The starting design is a nanobody modelled against a sheet of strands on its target, a DUF1987 domain-containing protein from a Bacteroidales bacterium.

Target sequence: MNNLFVDATSITPRVEFSKHENIFRIEGKSLPEDVKNFYLPLIQWFDQYKLDPNPTTNLFIDLEYFNTSSSKMILIILNKIRDIQKNGYQVLVIWSYPPHDVEIEESGEEFAELLNIPFQFISKS

Starting nanobody: QVQLVETGGGLVQPGGSLRLSCTASGFSISNLIATWYRQAPGKQRELVAVINSDGDETNYTDSVRGRFTISRDNTKNMVYLQMNSLKPEDTAVYYCNVLSSSSWGQGTQVTVSS

Backbone model:
């Protein structure tokens, strides 16, 4: 399964998905002008990955900022993580947030409650 | 220029302890989440521990929880892994990594054998 790597821009996050390295990271800011075009490759990657996932999947989400349309796409990706857990594999979402941004932390908490999958919340200093 | 260097590995008997160190050079880790991973021969690399930038929030994989402690010293640009009550299953090459880095060091070999 090929790696997915996307360089960050001022409005789109850095993405690094590697099954071989066991790395799953989305970092930066998410304000894409075409949210579907940006996130479709990420969603498709996890649709393939979840068919034969690693025994443990740790997804790092380290976003300083994201808009509502990105939030919907992030939820779709997180549903793929829930599918992996439902098939008997271990999952963890490591949700990092800026220390003064209660909205980012609260969004992660809402996702955790909605999906009932394990989250670790980590404040960035 | 940008490097992560792991040290402190070695051969130890079951029940023993080791302290691993990770030195970053060419950049500052003080604003970055730091991690330890390990890879046993023939197995996939697995996350072991996570620590936030201030060092006050940590998480561990279940197999090491209560035995391993991740810590950091931002003034020295270093990350540590204290490993206690070591088991043969902990035998692996240990790597430190920080978020936003796609570079890996050589790692440090830990071998737990009687």

Residues are numbered sequentially along each chain, without an antibody numbering scheme. The nanobody's Thr35, Leu47, Val50 and Leu99 gather around the target's Phe60, while Tyr37 and Trp104 cover the target's Ile23. CDR2 follows the end of the target chain from Gln120 to Ser125, and CDR3 meets the target's Arg25 and Glu27.

All structures and effects here are computed, with each outcome drawn from comparing predicted interfaces and none from measurement. Every variant is judged against the parent sequence, the best design up to that point, and edits always refer to the nanobody.

Here S100L sharply lowers predicted binding. Ser100 in CDR3 hydrogen-bonds through its backbone to the target's Glu27, but with leucine the model cannot place the nanobody reliably. A purely hydrophobic side chain may suit this polar spot poorly, though there are no new contacts to check that against.

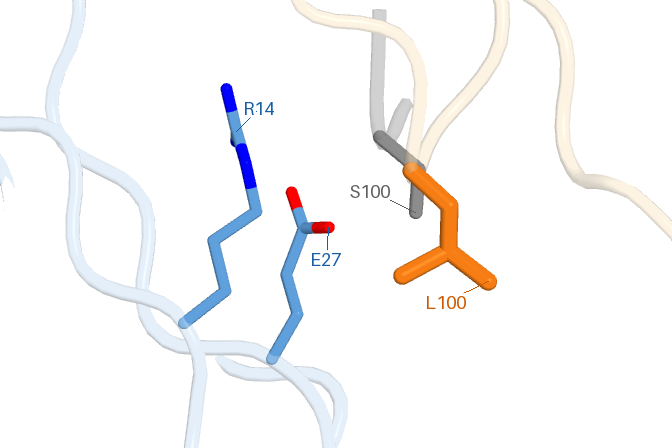
S100L near the target's Arg14 and Glu27, with the old side chain in gray, the new one in orange and target residues in blue. The close-ups each come from a single predicted structure, whose polar contacts are dashed; only those that persist from model to model count as bonds in the text.

The E57I variant is predicted to bind the target less well. Glu57 in CDR2 hydrogen-bonds to the backbone of the target's Ser123, whereas isoleucine can only rest against that residue. The nanobody's Asn59 gains a hydrogen bond to the target's Gln120, apparently too little to compensate.

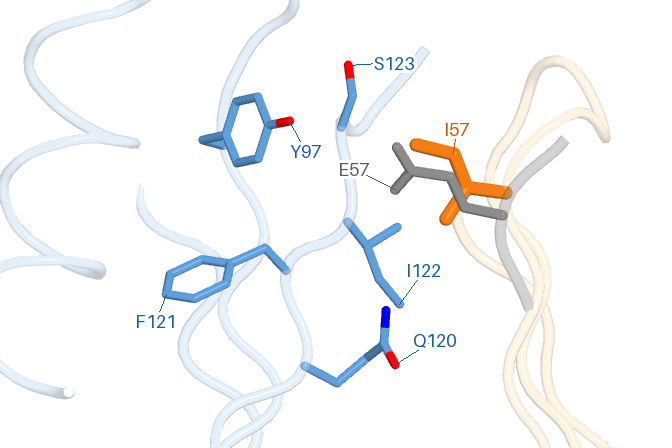
E57I with the target's Tyr97 and Gln120 through Ser123.

Swapped into the parent sequence, N52R severely impairs modelled binding. Asn52 in CDR2 lies against the target's Ile122 and hydrogen-bonds to the backbone of Ser123. Arginine yields no trustworthy complex, perhaps because a long, charged side chain cannot reproduce that close fit.

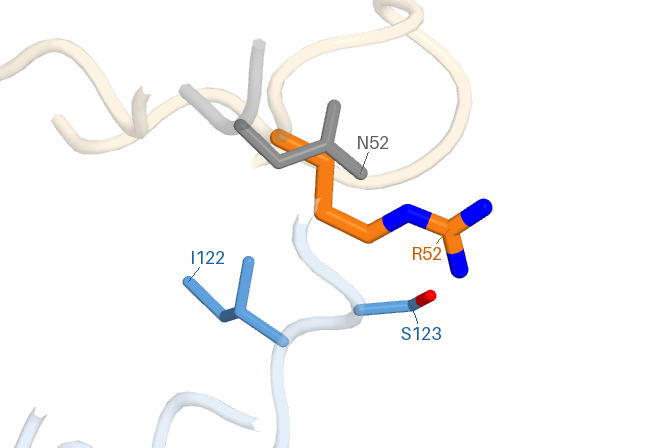
N52R beside the target's Ile122 and Ser123.

The model suggests that S101T leaves affinity higher than before. Serine and threonine alike only graze the target's Arg14, Glu16 and Arg25, so local contacts do not explain the gain.

Elsewhere, the nanobody's Ser102 gains a hydrogen bond to the target's Arg14, Ser53 forms a backbone hydrogen bond with Lys124, and Glu57 settles against Ser123. The salt bridge from Arg45 to the target's Glu21 is lost. Threonine's branched side chain may steady CDR3 and subtly shift the fit. S101T joins the parent sequence.

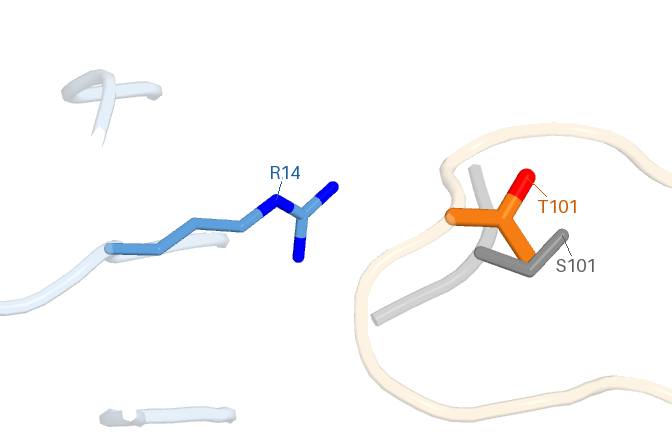
S101T near the target's Arg14.

The predicted effect of S102R is that binding gets much weaker. The edit removes the CDR3 serine that now hydrogen-bonds to the target's Arg14, and no dependable complex emerges. Placing a large, positive side chain next to another arginine is a plausible cause.

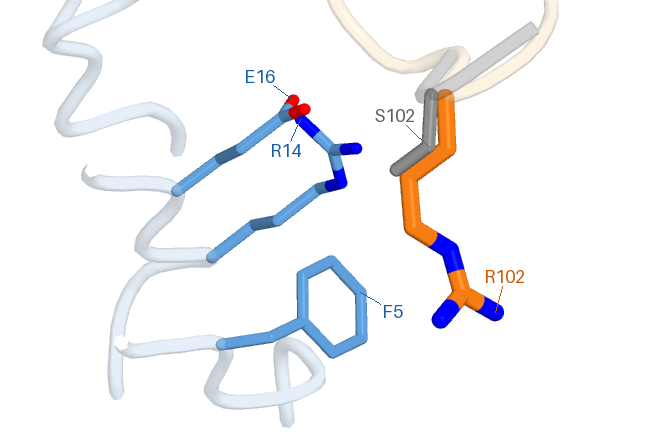
S102R with the target's Phe5, Arg14 and Glu16.

Here S53D raises predicted binding. Ser53 in CDR2 hydrogen-bonds to the backbone of the target's Lys124, while aspartate leans against that lysine and bonds to the backbone of Ser125. The nanobody's Ile33 also reaches Lys124 and Glu57 adds a hydrogen bond to Ser123, although Asp54 eases away from Ser125. A short, acidic side chain may suit the lysine's neighbourhood, even without a modelled salt bridge. S53D is carried forward.

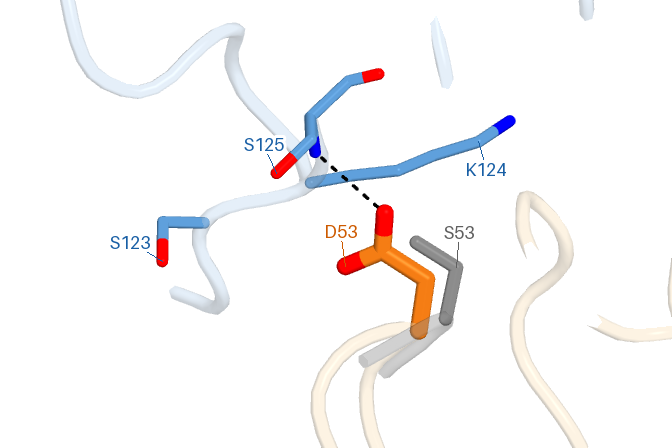
S53D beside the target's Ser123, Lys124 and Ser125.

The S100Y variant is expected to bind about as well as the parent sequence. Tyrosine keeps the backbone bond to the target's Glu27 but gives up serine's additional hydrogen bond to it. In exchange, it lies along Glu27, Gly28 and Asp62 and bonds to the backbones of the latter two.

The parent sequence has changed since leucine was tried, but bulk alone seems an unlikely explanation for that result. Serine and tyrosine share a hydroxyl, which may be what matters. With no net gain, Ser100 stays.

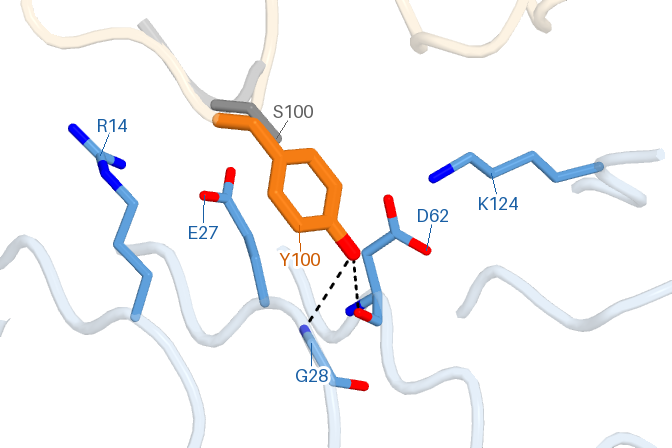
S100Y with the target's Arg14, Glu27, Gly28, Asp62 and Lys124.

Swapped into the parent sequence, D53Y is predicted to weaken binding drastically. Aspartate's contacts with the target's Lys124 and Ser125 give way to a complex too uncertain to interpret. Since serine and aspartate both fit, this position seems to prefer a short, polar side chain to an aromatic ring.

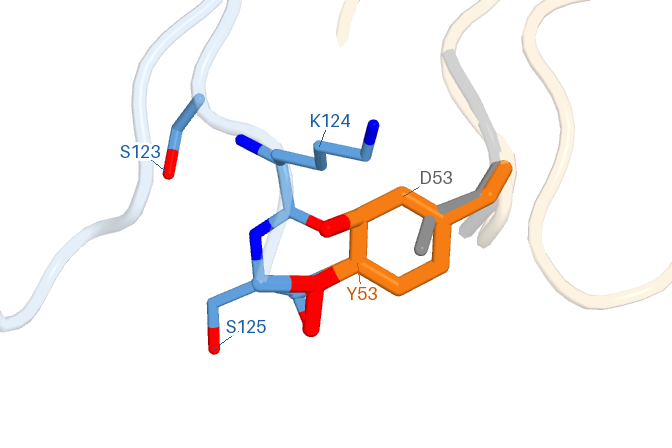
D53Y beside the target's Ser123, Lys124 and Ser125.

The model suggests that N52D leaves affinity far lower than before. Aspartate is nearly the same shape as asparagine, yet the arrangement against the target's Ile122 and Ser123 is no longer predicted with confidence. It adds a charge and lacks the amide's hydrogen-bond donor. Together with the arginine result, this points to a need for a compact, neutral amide.

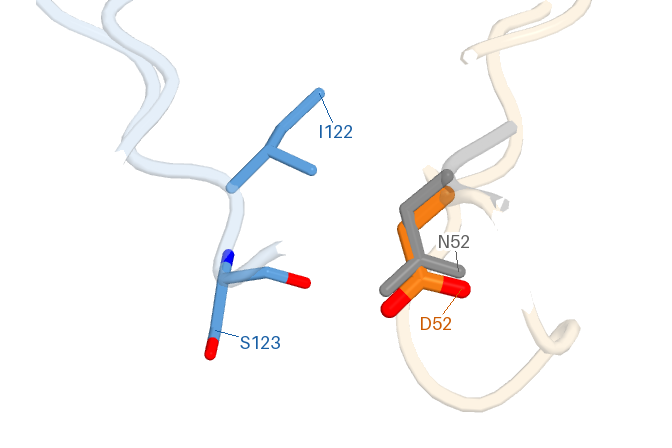
N52D beside the target's Ile122 and Ser123.

N31R is expected to make binding neither stronger nor weaker. Both side chains at this CDR1 position merely brush the target's Lys124, which may be why the added charge matters little. The nanobody's Asn59 picks up a hydrogen bond to the target's Gln120 without changing the outcome, and Asn31 stays.

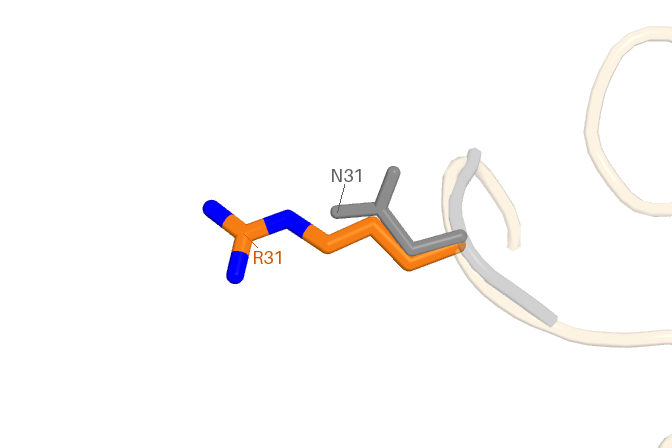
N31R, with no target residue close enough to draw.

Here N59H improves predicted binding. Asn59 in CDR2 rests against the target's Gln120. Histidine keeps that contact, hydrogen-bonds to Gln120 and also reaches the target's Leu92. Its ring plausibly suits this mixed site by offering a flat face to the leucine and a polar nitrogen to the glutamine. N59H enters the parent sequence.

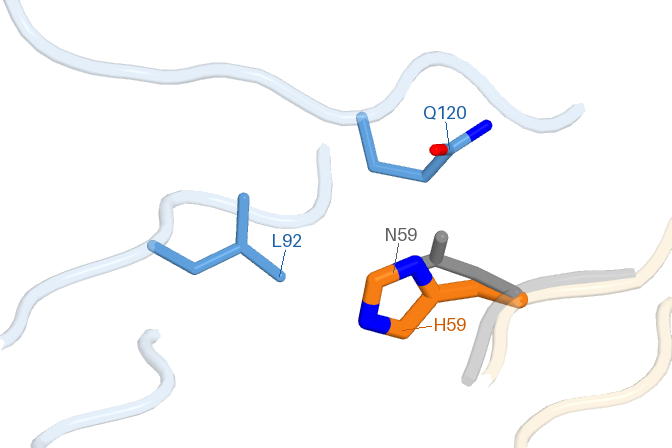
N59H with the target's Leu92 and Gln120.

The T58R variant is predicted to bind about equally well. Thr58 in CDR2 has only a glancing contact with the target's Gln120, and arginine finds no lasting partner. This side chain appears to contribute little to the interface, and threonine is retained.

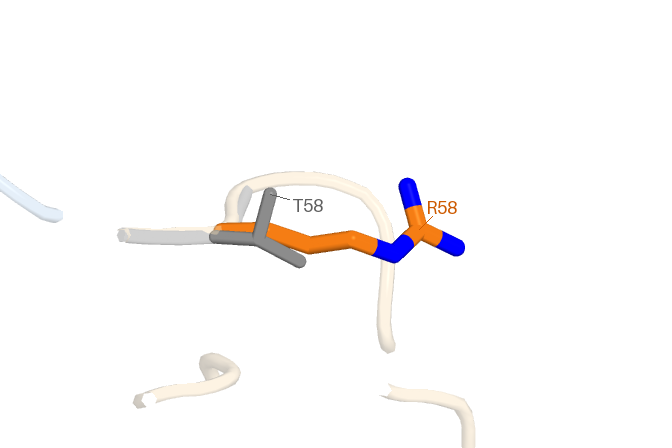
T58R, with no target residue near enough to show.

Swapped into the parent sequence, L32W reduces modelled binding. Leu32 in CDR1 skims the target's Lys124, and tryptophan only skims Lys124 and Glu27. Meanwhile, the nanobody's Ile33 loses contact with Lys124, Gln44 loosens from the target's Asn54, and Ser100 loses a hydrogen bond to Glu27. Ser102 gains one to the target's Glu16, but on balance the large ring seems to disturb the fit.

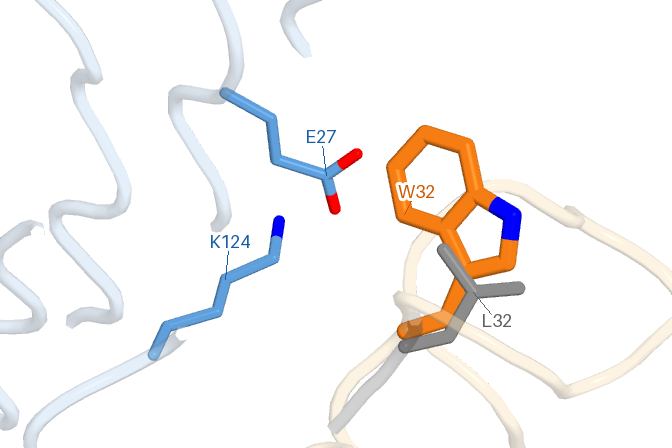
L32W near the target's Glu27 and Lys124.

The model suggests that N97D leaves affinity much lower than before. Asn97 in CDR3 hydrogen-bonds to the target's Arg25, and although aspartate could in principle form a salt bridge there, no reliable complex is found. The contacts do not explain why. One possibility is that a charge is costly to bury this close to the hydrophobic centre of the interface.

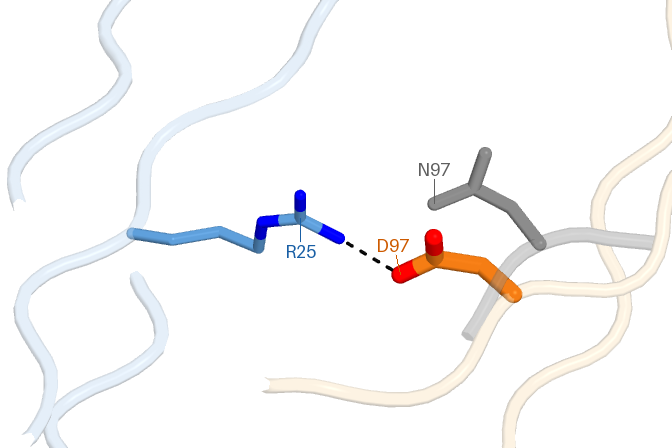
N97D beside the target's Arg25.

The computed effect of L99A is that binding gets far weaker. Leu99 in CDR3 presses against the target's Arg25, Glu27 and Phe60, whereas alanine makes only faint contact with Glu27 and Asp62. The nanobody's Asn52 also loses its contact with the target's Ile122, and Trp104 lets go of Glu21, which regains its salt bridge with Arg45. Leucine's hydrophobic bulk seems to anchor CDR3 in a way a methyl group cannot.

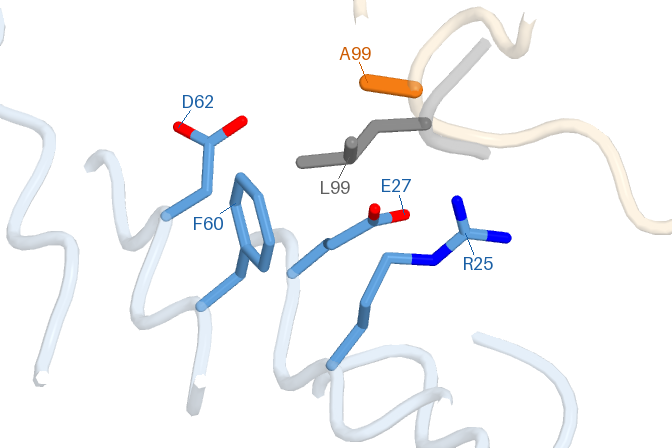
L99A with the target's Arg25, Glu27, Phe60 and Asp62.

Here N31Q keeps predicted binding steady. Glutamine, like asparagine and arginine, stays at the fringe of the target's Lys124. The longer amide finds nothing new to hold, so the parent sequence is unchanged.

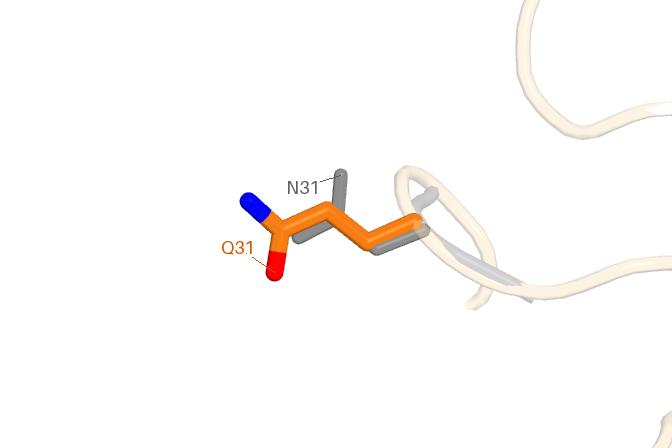
N31Q, with no target residue within drawing range.

The D54H variant is expected to bind the target about as well as before. Asp54 in CDR2 now scarcely meets the target's Ser125, while histidine hydrogen-bonds to it. A bond to the very end of the chain, which is likely mobile, may be worth little. Asp54 stays.

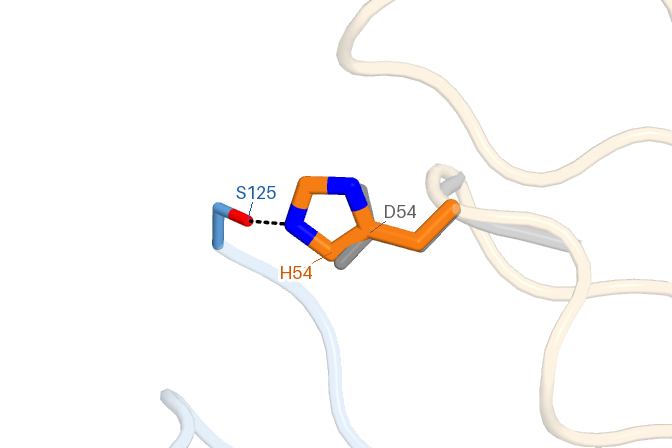
D54H beside the target's Ser125.

The best design overall carries S53D+N59H+S101T. It is predicted to bind far better than the starting nanobody, with a confidently modelled interface.

Final nanobody: QVQLVETGGGLVQPGGSLRLSCTASGFSISNLIATWYRQAPGKQRELVAVINDDGDETHYTDSVRGRFTISRDNTKNMVYLQMNSLKPEDTAVYYCNVLSTSSWGQGTQVTVSS

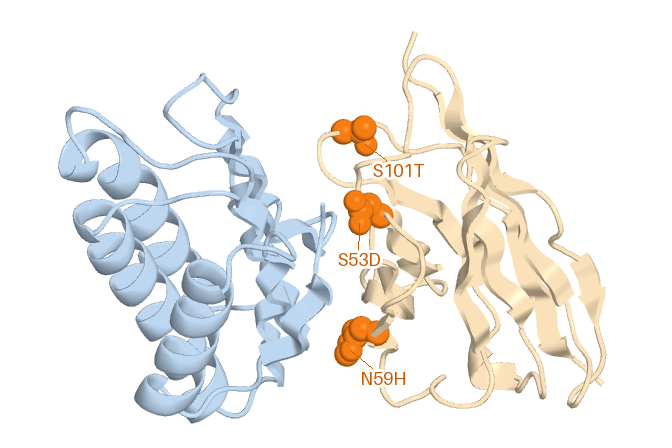
The whole final complex, with the target in pale blue, the nanobody in pale orange and the side chains changed by S53D+N59H+S101T as orange spheres.

For this target, the predictions favor a hydrophobic centre surrounded by well-matched polar groups. The nanobody's Leu99 should keep its bulk against the target's Phe60. Thr35, Leu47 and Val50 share that patch, and Tyr37 and Trp104 cover the target's Ile23, though none of these was varied.

Along the target's last strand and tail, the predictions favor a neutral amide at nanobody position 52, a short acid at 53, a hydrogen-bonding glutamate at 57 and histidine at 59. In CDR3, they favor asparagine at 97 facing the target's Arg25, a hydroxyl-bearing side chain at 100, threonine at 101 and serine at 102 facing the target's Arg14.

The changes to avoid are charges at nanobody positions 52 and 97, arginine at 102, large aromatics at 32 and 53, purely hydrophobic replacements at 57 and 100, and shrinking Leu99. Positions 31, 54 and 58 tolerate the edits tried, with no predicted gain in binding.